# Case Study: A Minibinder Against a YbaB/EbfC Family DNA-Binding Protein

The target is a bacterial YbaB/EbfC family DNA-binding protein, and the binder is a single-chain minibinder.

Target sequence: MFDKLKKLKQLKQIRDSVGGEKVEVLDQGVKVIINGQMQIQEIKLNSELSTEDQERILKDLINRAMSQIQMKIASKVSGMTGFGM

Starting binder sequence: DEEDEEDSEESERSWRAAFRLLRRVQRRLERVIENGDDDTDEEIREELRAILQFFNNIMLSAFMSGSPPVRRVAFRTLKAIIKLLEDILRDFD

Co-folded model of the target and the binder:
Amino acid sequence: MFDKLKKLKQLKQIRDSVGGEKVEVLDQGVKVIINGQMQIQEIKLNSELSTEDQERILKDLINRAMSQIQMKIASKVSGMTGFGM
Amino acid sequence: DEEDEEDSEESERSWRAAFRLLRRVQRRLERVIENGDDDTDEEIREELRAILQFFNNIMLSAFMSGSPPVRRVAFRTLKAIIKLLEDILRDFD
């Protein structure tokens, strides 16, 4: 009985901590922020760049942000579940 | 050709296994609800469902847009979470 309630509490704490994570990536005045709920919170463009350059940079930044948030999530879960647990 | 199709195929087998584990956990959750006290089980069920959905979204994001290293990291994360969920569901009979 108490073991399942403890594990449920642990899962809720992991979800909450993961959901609070953010990454910010920036290149040439273009910015993307993504959170641990896998939501893009902000996109900022640089009007001094051509449309083609902004599209290319934004695509790269979104892919980088997704990679970085996944690494942060994994690190958080590993730390909260212990070593390899 | 004989490029590293084996690595790509192993990655897909890992994701299929992860999705099978997720569906098994979902079915077990439905069974727990059917067998339990409605008021107590409803609160626990909703929390487990939200947790499942939360981590399923993370896994889908890694699958849709992640490179193989990112997918491996996300898969390891999902396995850890699934193990905790299975342990919780095992205590429900």

Every structure and every verdict on binding given here is computed; none has been measured.

## Ala62Thr and Asp87Gln

The first mutant departs from the starting design, which serves as the first incumbent. It carries two substitutions. Ala62, on the binder's helix 2, lies against target Gln70 and becomes threonine. Asp87, on helix 3, forms a salt bridge with target Lys7 and becomes glutamine.

Together the changes are predicted to impair binding, so the starting design remains the incumbent. Thr62 keeps its contact with Gln70 and adds a hydrogen bond, but Gln87 only grazes Lys7. The likely cost is the lost negative charge opposite a lysine, though the pair was not separated.

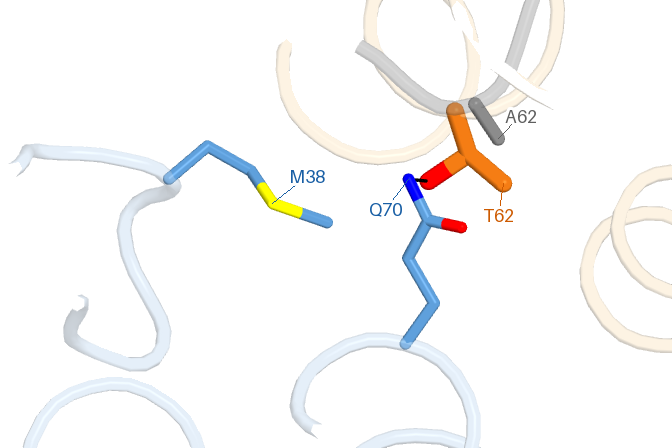
Close-up of Ala62Thr, with the old side chain in gray, the new one in orange, and target residues Met38 and Gln70 in blue. Dashes in these pictures mark polar contacts in a single prediction; only those that persist from model to model count as bonds in the text.

## Ile51Lys and Asp91Lys

Two lysines enter the incumbent here. Ile51, on helix 2, rests against target Leu11 and Arg15. Asp91, near the end of helix 3, lies against target Lys4.

This mutant is predicted to weaken binding severely, and the incumbent stands. The model no longer places the binder reliably, so no new contacts can be read. A plausible reason is charge: both lysines would enter neighborhoods that already hold a positive target residue, Arg15 in one case and Lys4 in the other.

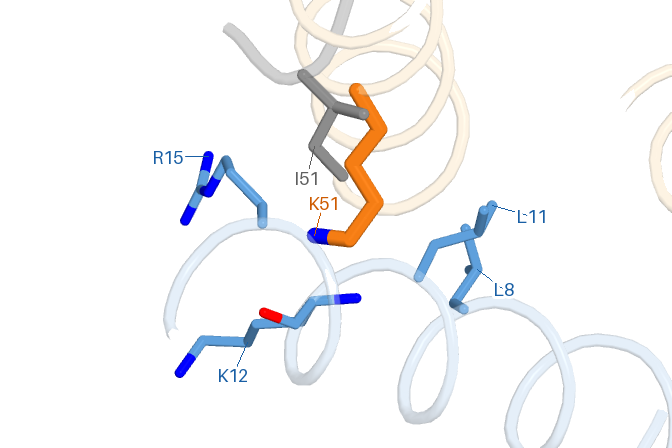
Close-up of Ile51Lys, with target residues Leu8, Leu11, Lys12 and Arg15.

## Ile44Gln and Ile88Ala

Both substitutions replace an isoleucine. Ile44, on helix 2, sits against target Leu8 and becomes glutamine. Ile88, on helix 3, touches target Lys4, Lys7 and Leu8 and becomes alanine.

The combination is predicted to improve binding, and both substitutions are carried forward in a new incumbent. Gln44 reaches Leu5 as well as Leu8, while Ala88 makes only slight contact with Lys7 and Leu11. Nearby, the backbone of Asp87 gains a hydrogen bond to Lys7, but Ile81 exchanges its contacts with Leu11 and Ile14 for one with Val77. With gains and losses so mixed, the contacts do not clearly explain the result.

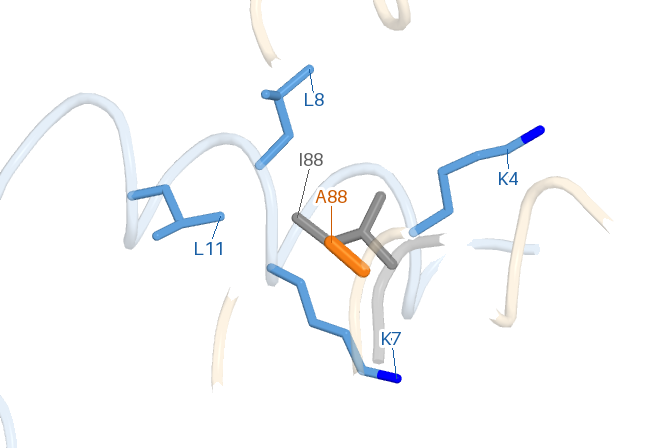
Close-up of Ile88Ala, with target residues Lys4, Lys7, Leu8 and Leu11.

## Asp41Tyr, Glu47Trp, Ala62Asp and Phe92Tyr

Four positions change at once. In the incumbent, loop residue Asp41 pairs with target Lys4 in a salt bridge, Glu47 on helix 2 lies against target Leu8, Ala62 contacts target Gln70, and Phe92 on helix 3 covers target Lys4. They become tyrosine, tryptophan, aspartate and tyrosine, respectively.

The set is computed to be highly unfavorable, and the incumbent is retained. No trustworthy placement emerges, so the new side chains cannot be assigned contacts. Losing the Asp41 charge opposite Lys4 may contribute, but the four effects cannot be told apart.

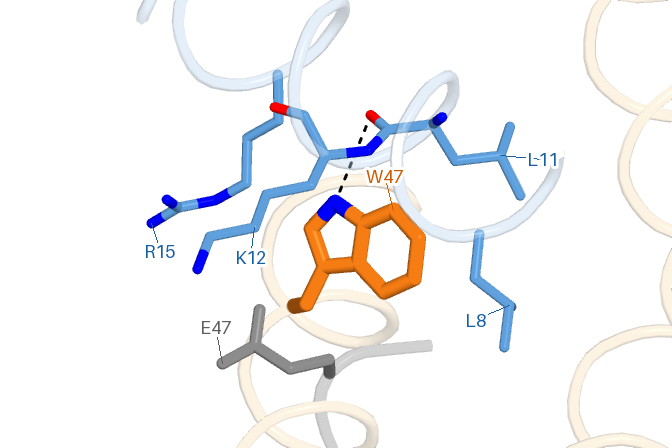
Close-up of Glu47Trp, with target residues Leu8, Leu11, Lys12 and Arg15.

## Ala62Arg, Ala80Glu, Ile81Lys and Leu84Gln

This mutant makes one stretch of helix 3 more polar, along with one site on helix 2. Before the change, Ala62 touches target Gln70, Ala80 touches target Phe83, Ile81 rests on target Val77, and Leu84 lies against target Gln10 and Leu11. The replacements are arginine, glutamate, lysine and glutamine.

Binding is predicted to be weakened drastically, and the incumbent does not change. Again the model offers no dependable complex. The probable difficulty is that charged and polar groups replace small or greasy ones beside Phe83, Val77 and Leu11, which offer little to satisfy them.

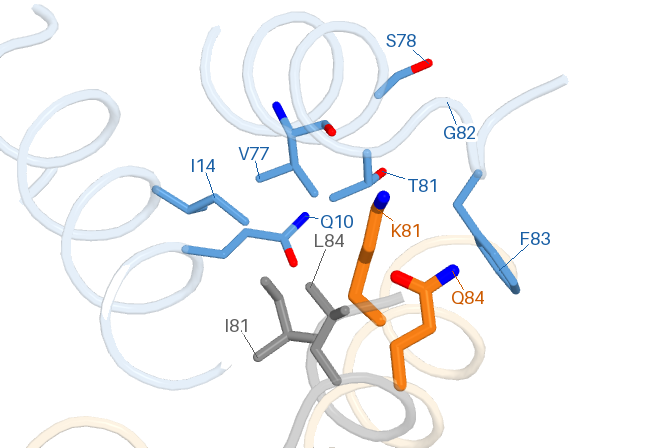
Close-up of Ile81Lys and Leu84Gln laid onto the earlier design's pose, with target residues Gln10, Ile14, Val77, Ser78, Thr81, Gly82 and Phe83.

## Ser65Pro and Lys79Tyr

Ser65, on helix 2, contacts target Met66 and becomes proline. Lys79, on helix 3, makes only marginal contact with target Phe83 and becomes tyrosine.

The pair is predicted to impair binding greatly, leaving the incumbent in place. The modelled interface is not reliable enough to describe. Proline fits poorly within a helix, so a disturbed helix 2 is a reasonable suspicion, although the tyrosine cannot be excluded as a cause.

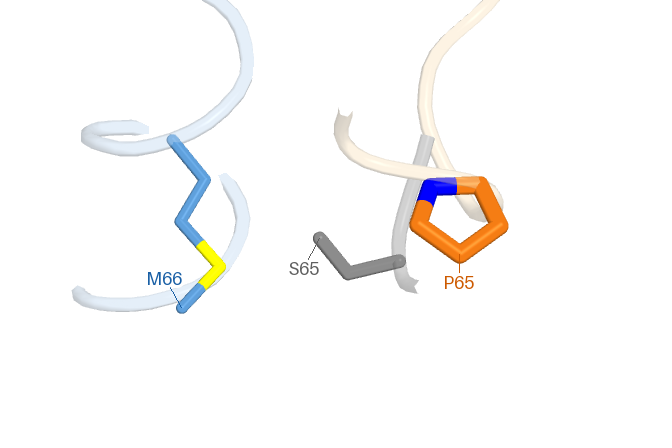
Close-up of Ser65Pro laid onto the earlier design's pose, with target residue Met66.

## Asp41Trp and Asp91Ser

Two aspartates are replaced. Asp41 holds its salt bridge with target Lys4. Asp91 lies against Lys4, its side chain hydrogen-bonds to that residue's backbone, and it also forms a salt bridge with target Lys7.

The substitutions are computed to be unfavorable, and the incumbent keeps its place. Trp41 gains broad contact with target Met1, Lys4 and Leu5, and Ser91 still touches Lys4, now with a hydrogen bond from its own backbone. Both salt bridges are gone, however, which suggests that added surface contact does not make up for lost charge pairing beside these lysines.

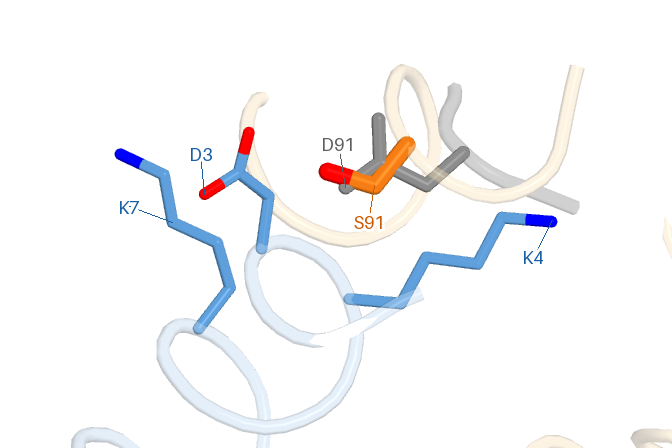
Close-up of Asp91Ser, with target residues Asp3, Lys4 and Lys7.

## Asp1Ser and Ile82Leu

These substitutions fall away from the interface. Asp1, at the start of the chain, and Ile82, on helix 3, have no steady contact with the target.

Even so, the mutant is predicted to strengthen binding, and both substitutions join the incumbent. Neither Ser1 nor Leu82 touches the target. Small gains appear elsewhere: Thr77 meets target Ala74, Ile81 meets target Ile14, and Ala88 settles more firmly against target Lys7. How the two substitutions would produce these shifts is not evident from the contacts.

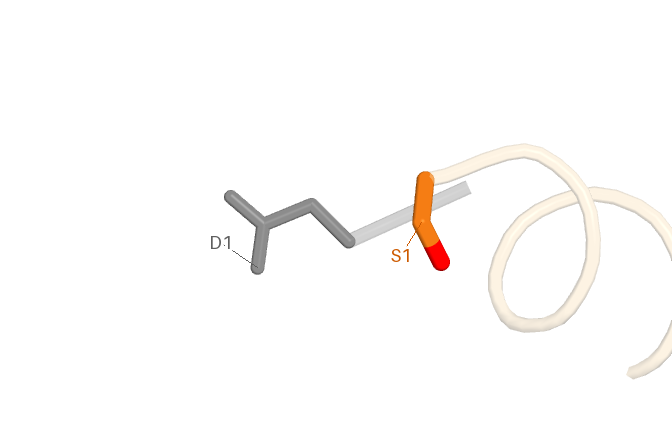
Close-up of Asp1Ser, with no target residue near enough to be drawn.

## Phe54Lys, Asn57Pro, Ala62Asp and Leu85Ser

All but one of these residues touch the target. Phe54, on helix 2, covers target Arg15, Val18, Gly19 and Gln37; Ala62 contacts target Gln70; Leu85, on helix 3, rests on target Leu11. Asn57, also on helix 2, has no steady contact. The new residues are lysine, proline, aspartate and serine.

A large loss of binding is predicted, and the incumbent is kept. No confident arrangement is available to inspect. Replacing the broad aromatic Phe54 with a positive lysine beside Arg15 probably hurts, but a proline in the helix and two further changes share the blame.

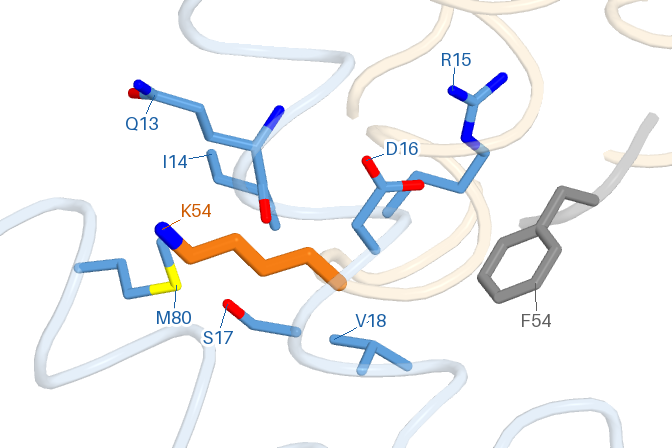
Close-up of Phe54Lys laid onto the earlier design's pose, with target residues Gln13, Ile14, Arg15, Asp16, Ser17, Val18 and Met80.

## Glu47Asp, Val70Ala, Arg76Ala and Leu84Lys

Glu47 touches target Leu8 and forms a salt bridge with target Lys12. Val70, on helix 3, lies against target Ser67 and Gln70, while Leu84 lies against target Leu11. Arg76 has no steady contact. They become aspartate, alanine, alanine and lysine.

The mutant is predicted to weaken binding, and the incumbent is unchanged. Asp47 preserves the salt bridge, and Lys84 touches Leu11, Ile14 and Thr81. Ala70, by contrast, loses the target altogether, and the backbone hydrogen bond from Ile58 to Gln70 disappears. The smaller side chain at 70 is one likely source of the loss, not a proven one.

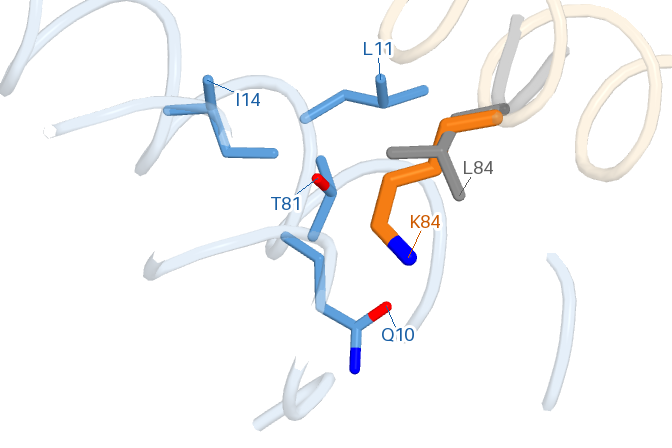
Close-up of Leu84Lys, with target residues Gln10, Leu11, Ile14 and Thr81.

## Ala74Val, Thr77Arg, Leu84Ala and Phe92Ile

All four substitutions lie on helix 3. Ala74 just reaches target Gln70, Thr77 sits against target Ala74 and Val77, Leu84 against target Leu11, and Phe92 against target Lys4.

The outcome is computed to be strongly unfavorable, so the incumbent holds. The whole binder shifts on the target. Arg77 contacts Val77 and Ser78, Ala84 moves to Phe83, Val74 meets target Ala74 only lightly, and Ile92 touches nothing. The salt bridge between Asp41 and Lys4 is also lost. Larger side chains at 74 and 77 may push the helix out of place, though the shift cannot be traced to one substitution.

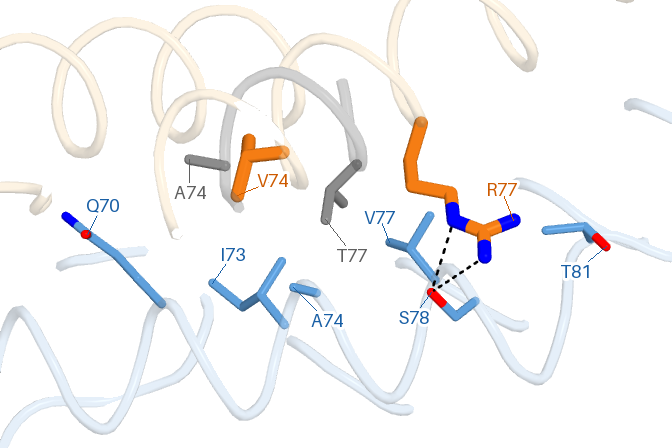
Close-up of Thr77Arg and Ala74Val, with target residues Gln70, Ile73, Ala74, Val77, Ser78 and Thr81.

## Leu84Val and Ala88Arg

Leu84 rests on target Leu11 and becomes valine. Ala88, one helical turn further along, lies against target Lys7 and becomes arginine.

This mutant is predicted to impair binding severely, and neither substitution is kept. The model gives no dependable view of the new contacts. Arginine beside Lys7 would set like charges against each other, which is the simplest explanation, but the shorter valine may also matter.

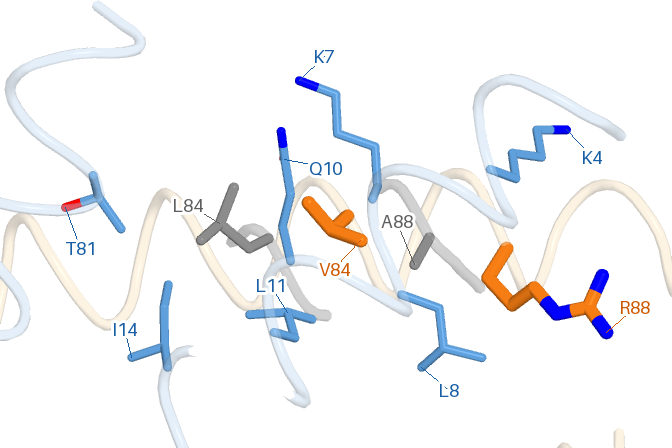
Close-up of Leu84Val and Ala88Arg, with target residues Lys4, Lys7, Leu8, Gln10, Leu11, Ile14 and Thr81.

## Gln44Glu, Glu47Gln, Ser65Thr and Ala88His

In the incumbent, Gln44 lies against target Leu8, Glu47 touches Leu8 and pairs with target Lys12, Ser65 contacts target Met66, and Ala88 contacts target Lys7. The new residues are glutamate, glutamine, threonine and histidine.

A marked weakening of binding is predicted, and the incumbent remains. Glu44, Thr65 and His88 retain their neighbors, and the backbone at 88 even gains a hydrogen bond to Lys7. Gln47, however, has only a hydrogen bond to Lys12 where a salt bridge stood, and Asp41 loses its salt bridge with Lys4. Weaker charge pairing is thus a likely factor.

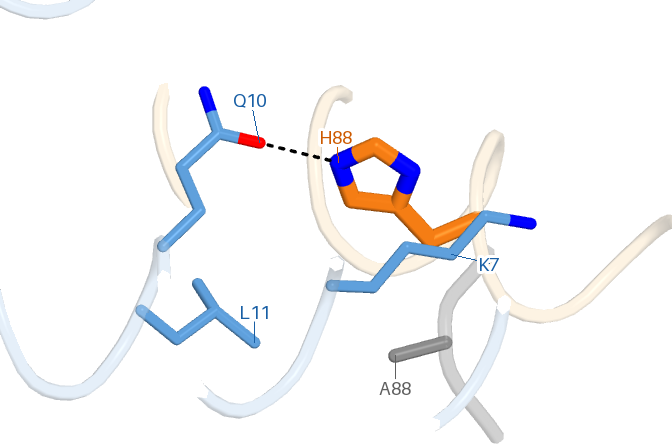
Close-up of Ala88His, with target residues Lys7, Gln10 and Leu11.

## Phe55Val and Ala80Ser

Phe55, on helix 2, lies against target Ile14 and Arg15 and becomes valine. Ala80, on helix 3, touches target Phe83 and becomes serine.

Binding is predicted to suffer heavily, and the incumbent survives. Neither Val55 nor Ser80 keeps a steady target contact. Valine is much smaller than phenylalanine and probably cannot fill the same space, though the loss at position 80 comes with it.

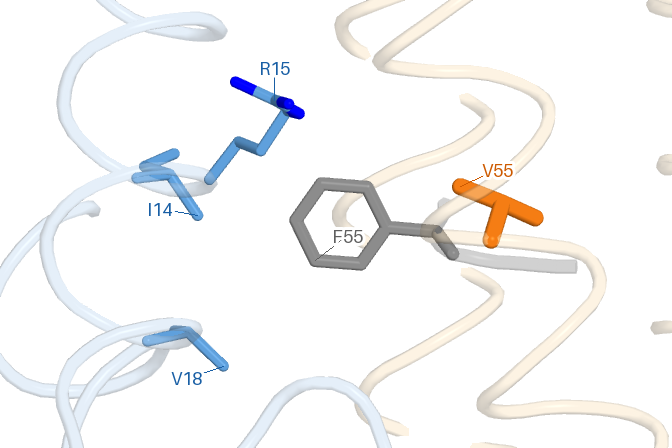
Close-up of Phe55Val, with target residues Ile14, Arg15 and Val18.

## Phe55Trp, Pro69Glu, Arg76His and Leu84Met

Position 55 changes again, this time from phenylalanine, still resting on target Ile14 and Arg15, to tryptophan. Leu84, against target Leu11, becomes methionine. Pro69, which just meets target Met71, becomes glutamate, and Arg76, without steady contact, becomes histidine.

The set is predicted to improve binding, and all four substitutions enter the new incumbent. Trp55 spans target Ile14, Val18, Ile73 and Val77, while Met84 touches Gln10, Leu11 and Ile14. Glu69 has no steady contact and His76 only skims Phe83. The larger aromatic surface at 55 is a likely contributor, but the substitutions were not tested singly.

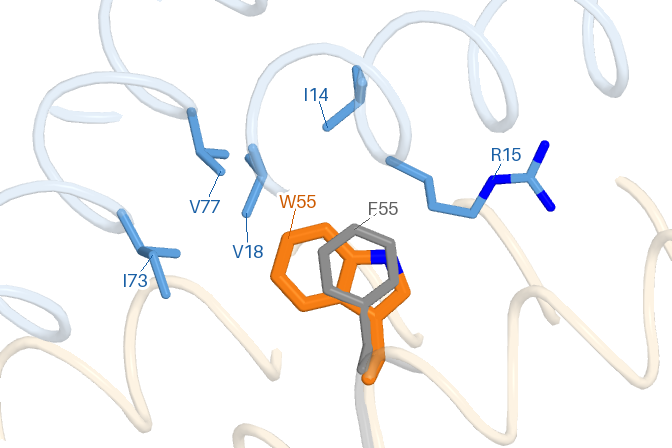
Close-up of Phe55Trp, with target residues Ile14, Arg15, Val18, Ile73 and Val77.

## Ala62Glu and Ala74Asp

Two alanines become acidic. Ala62 lies against target Gln70, and Ala74 reaches the same residue only faintly.

The change is computed to be very unfavorable, and the incumbent stays. Glu62 scarcely meets Gln70, and Asp74 makes no steady contact. The disturbance spreads: Trp55 loses Ile73, Ser65 loses Met66, and the backbone hydrogen bond from Ile58 to Gln70 breaks. A new hydrogen bond from Ser61 to Gln70 does not offset this. Negative charge seems a poor match for this part of the interface, where neither new residue finds a positive partner.

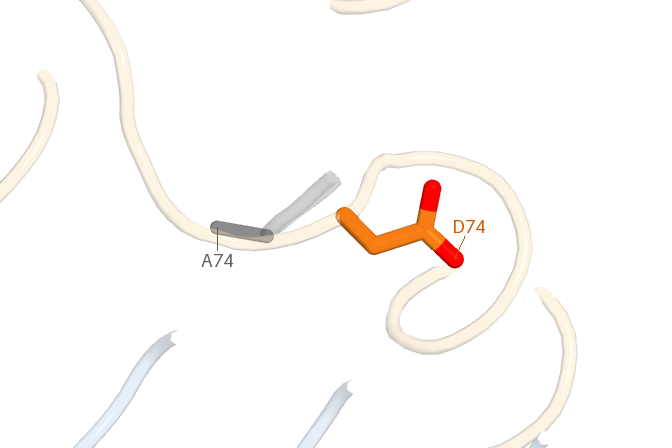
Close-up of Ala74Asp, with the old binder laid onto the new pose and no target residue near enough to be drawn.

## Val70Thr and Ile81Leu

Val70 rests on target Ser67 and Gln70 and becomes threonine. Ile81 rests on target Ile14 and Val77 and becomes leucine.

Together they are predicted to weaken binding, so the incumbent is not replaced. Leu81 keeps both of its neighbors, but Thr70 keeps only Gln70. Elsewhere, Trp55 loses Ile73 and Leu85 loses target Leu11. The more polar threonine may suit position 70 less well, yet the contacts do not settle which substitution is responsible.

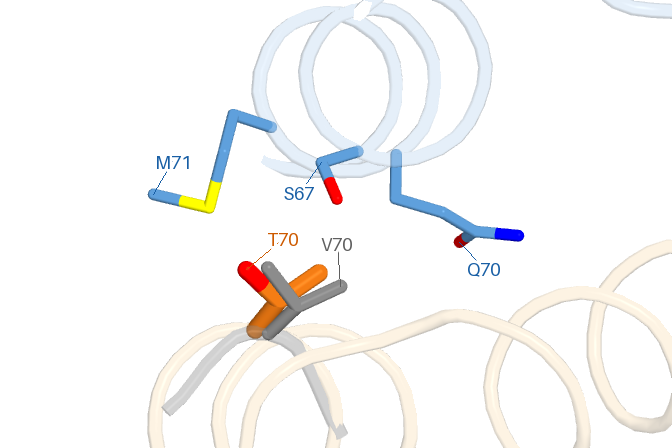
Close-up of Val70Thr, with target residues Ser67, Gln70 and Met71.

## Asp41Ala and Ile81Ser

Asp41, paired with target Lys4, becomes alanine. Ile81, against target Ile14 and Val77, becomes serine.

This mutant, too, is predicted to impair binding, and the incumbent persists. Ala41 reaches nothing on the target, and Ser81 has only a faint contact with Val77. Asp91 and Met84 pick up contacts with target Lys7 and Thr81, but Trp55 loses Ile73 and Leu85 loses Leu11. The missing charge and the missing greasy surface are both credible causes.

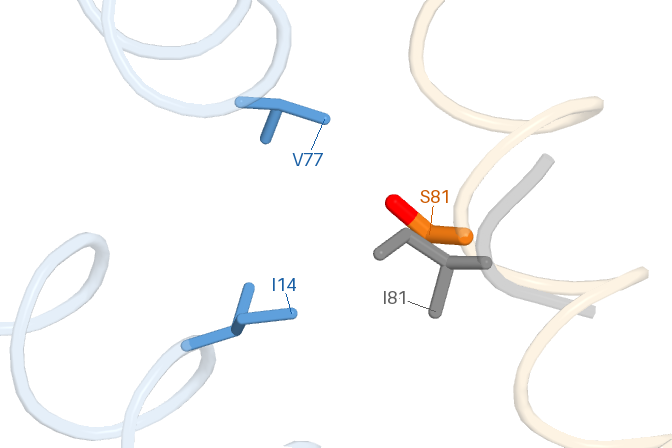
Close-up of Ile81Ser, with target residues Ile14 and Val77.

## Met84Asn and Asp91Gln

Met84 lies against target Gln10, Leu11 and Ile14 and becomes asparagine. Asp91 touches target Lys4, forms a salt bridge with target Lys7, and becomes glutamine.

The substitutions are computed to be unfavorable, and the incumbent is retained. Asn84 swaps its contacts for a hydrogen bond to Lys7. Gln91 touches Asp3 and Lys4 and hydrogen-bonds to the backbone of Lys4, but it cannot form the salt bridge. Exchanging greasy contact and charge for neutral polar groups probably explains the loss.

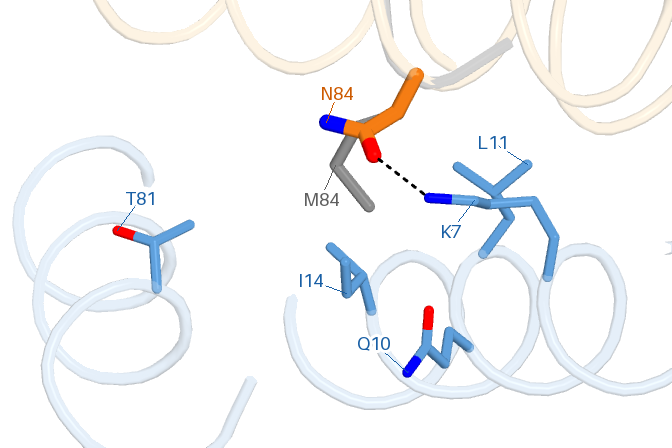
Close-up of Met84Asn, with target residues Lys7, Gln10, Leu11, Ile14 and Thr81.

## The Best Design

The best design is the mutant that introduced Phe55Trp, Pro69Glu, Arg76His and Leu84Met on top of Ile44Gln, Ile88Ala, Asp1Ser and Ile82Leu. Its predicted binding is far better than that of the starting design.

Final binder sequence: SEEDEEDSEESERSWRAAFRLLRRVQRRLERVIENGDDDTDEEQREELRAILQFWNNIMLSAFMSGSPEVRRVAFHTLKAILKMLEDALRDFD

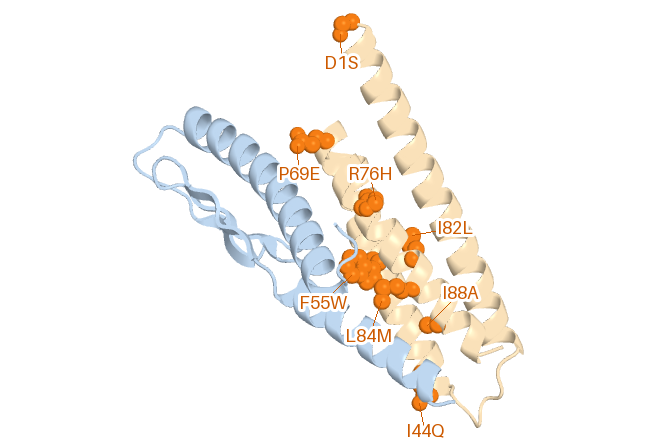
The whole final complex, with the target in pale blue, the binder in pale orange, and side chains that differ from the start as orange spheres.

## What This Target Wants from a Binder

The predictions favor a two-helix binding face with a greasy center and acidic edges. At the center, position 55 favors a large aromatic residue: tryptophan appears in an improved mutant, valine in a much poorer one. Position 84 favors a long, greasy side chain. Methionine belongs to the best design, whereas glutamine, lysine, alanine, valine and asparagine all appear in weaker mutants. Isoleucine remains the best choice seen at 81, phenylalanine at 54 and 92, isoleucine at 51, leucine at 85 and valine at 70.

Around the target's lysines, the predictions favor acids: Asp41 near Lys4, Glu47 near Lys12, Asp87 near Lys7, and Asp91 near Lys4 and Lys7. Every replacement tried at these positions belongs to a weaker mutant, including Glu47Asp, which keeps its charge.

Small residues are favored at 62, 74, 80 and 88, where none of the larger replacements tried was part of an improvement. Position 44 accepts glutamine, while glutamate there came with a loss.

The patterns to avoid are added positive charge near Lys4, Lys7 or Arg15, charged groups against the greasy center, and proline within helix 2. These lessons stay provisional: every mutant combined substitutions, so no single effect is isolated, and the benefit that came with Asp1Ser and Ile82Leu, away from the interface, remains unexplained.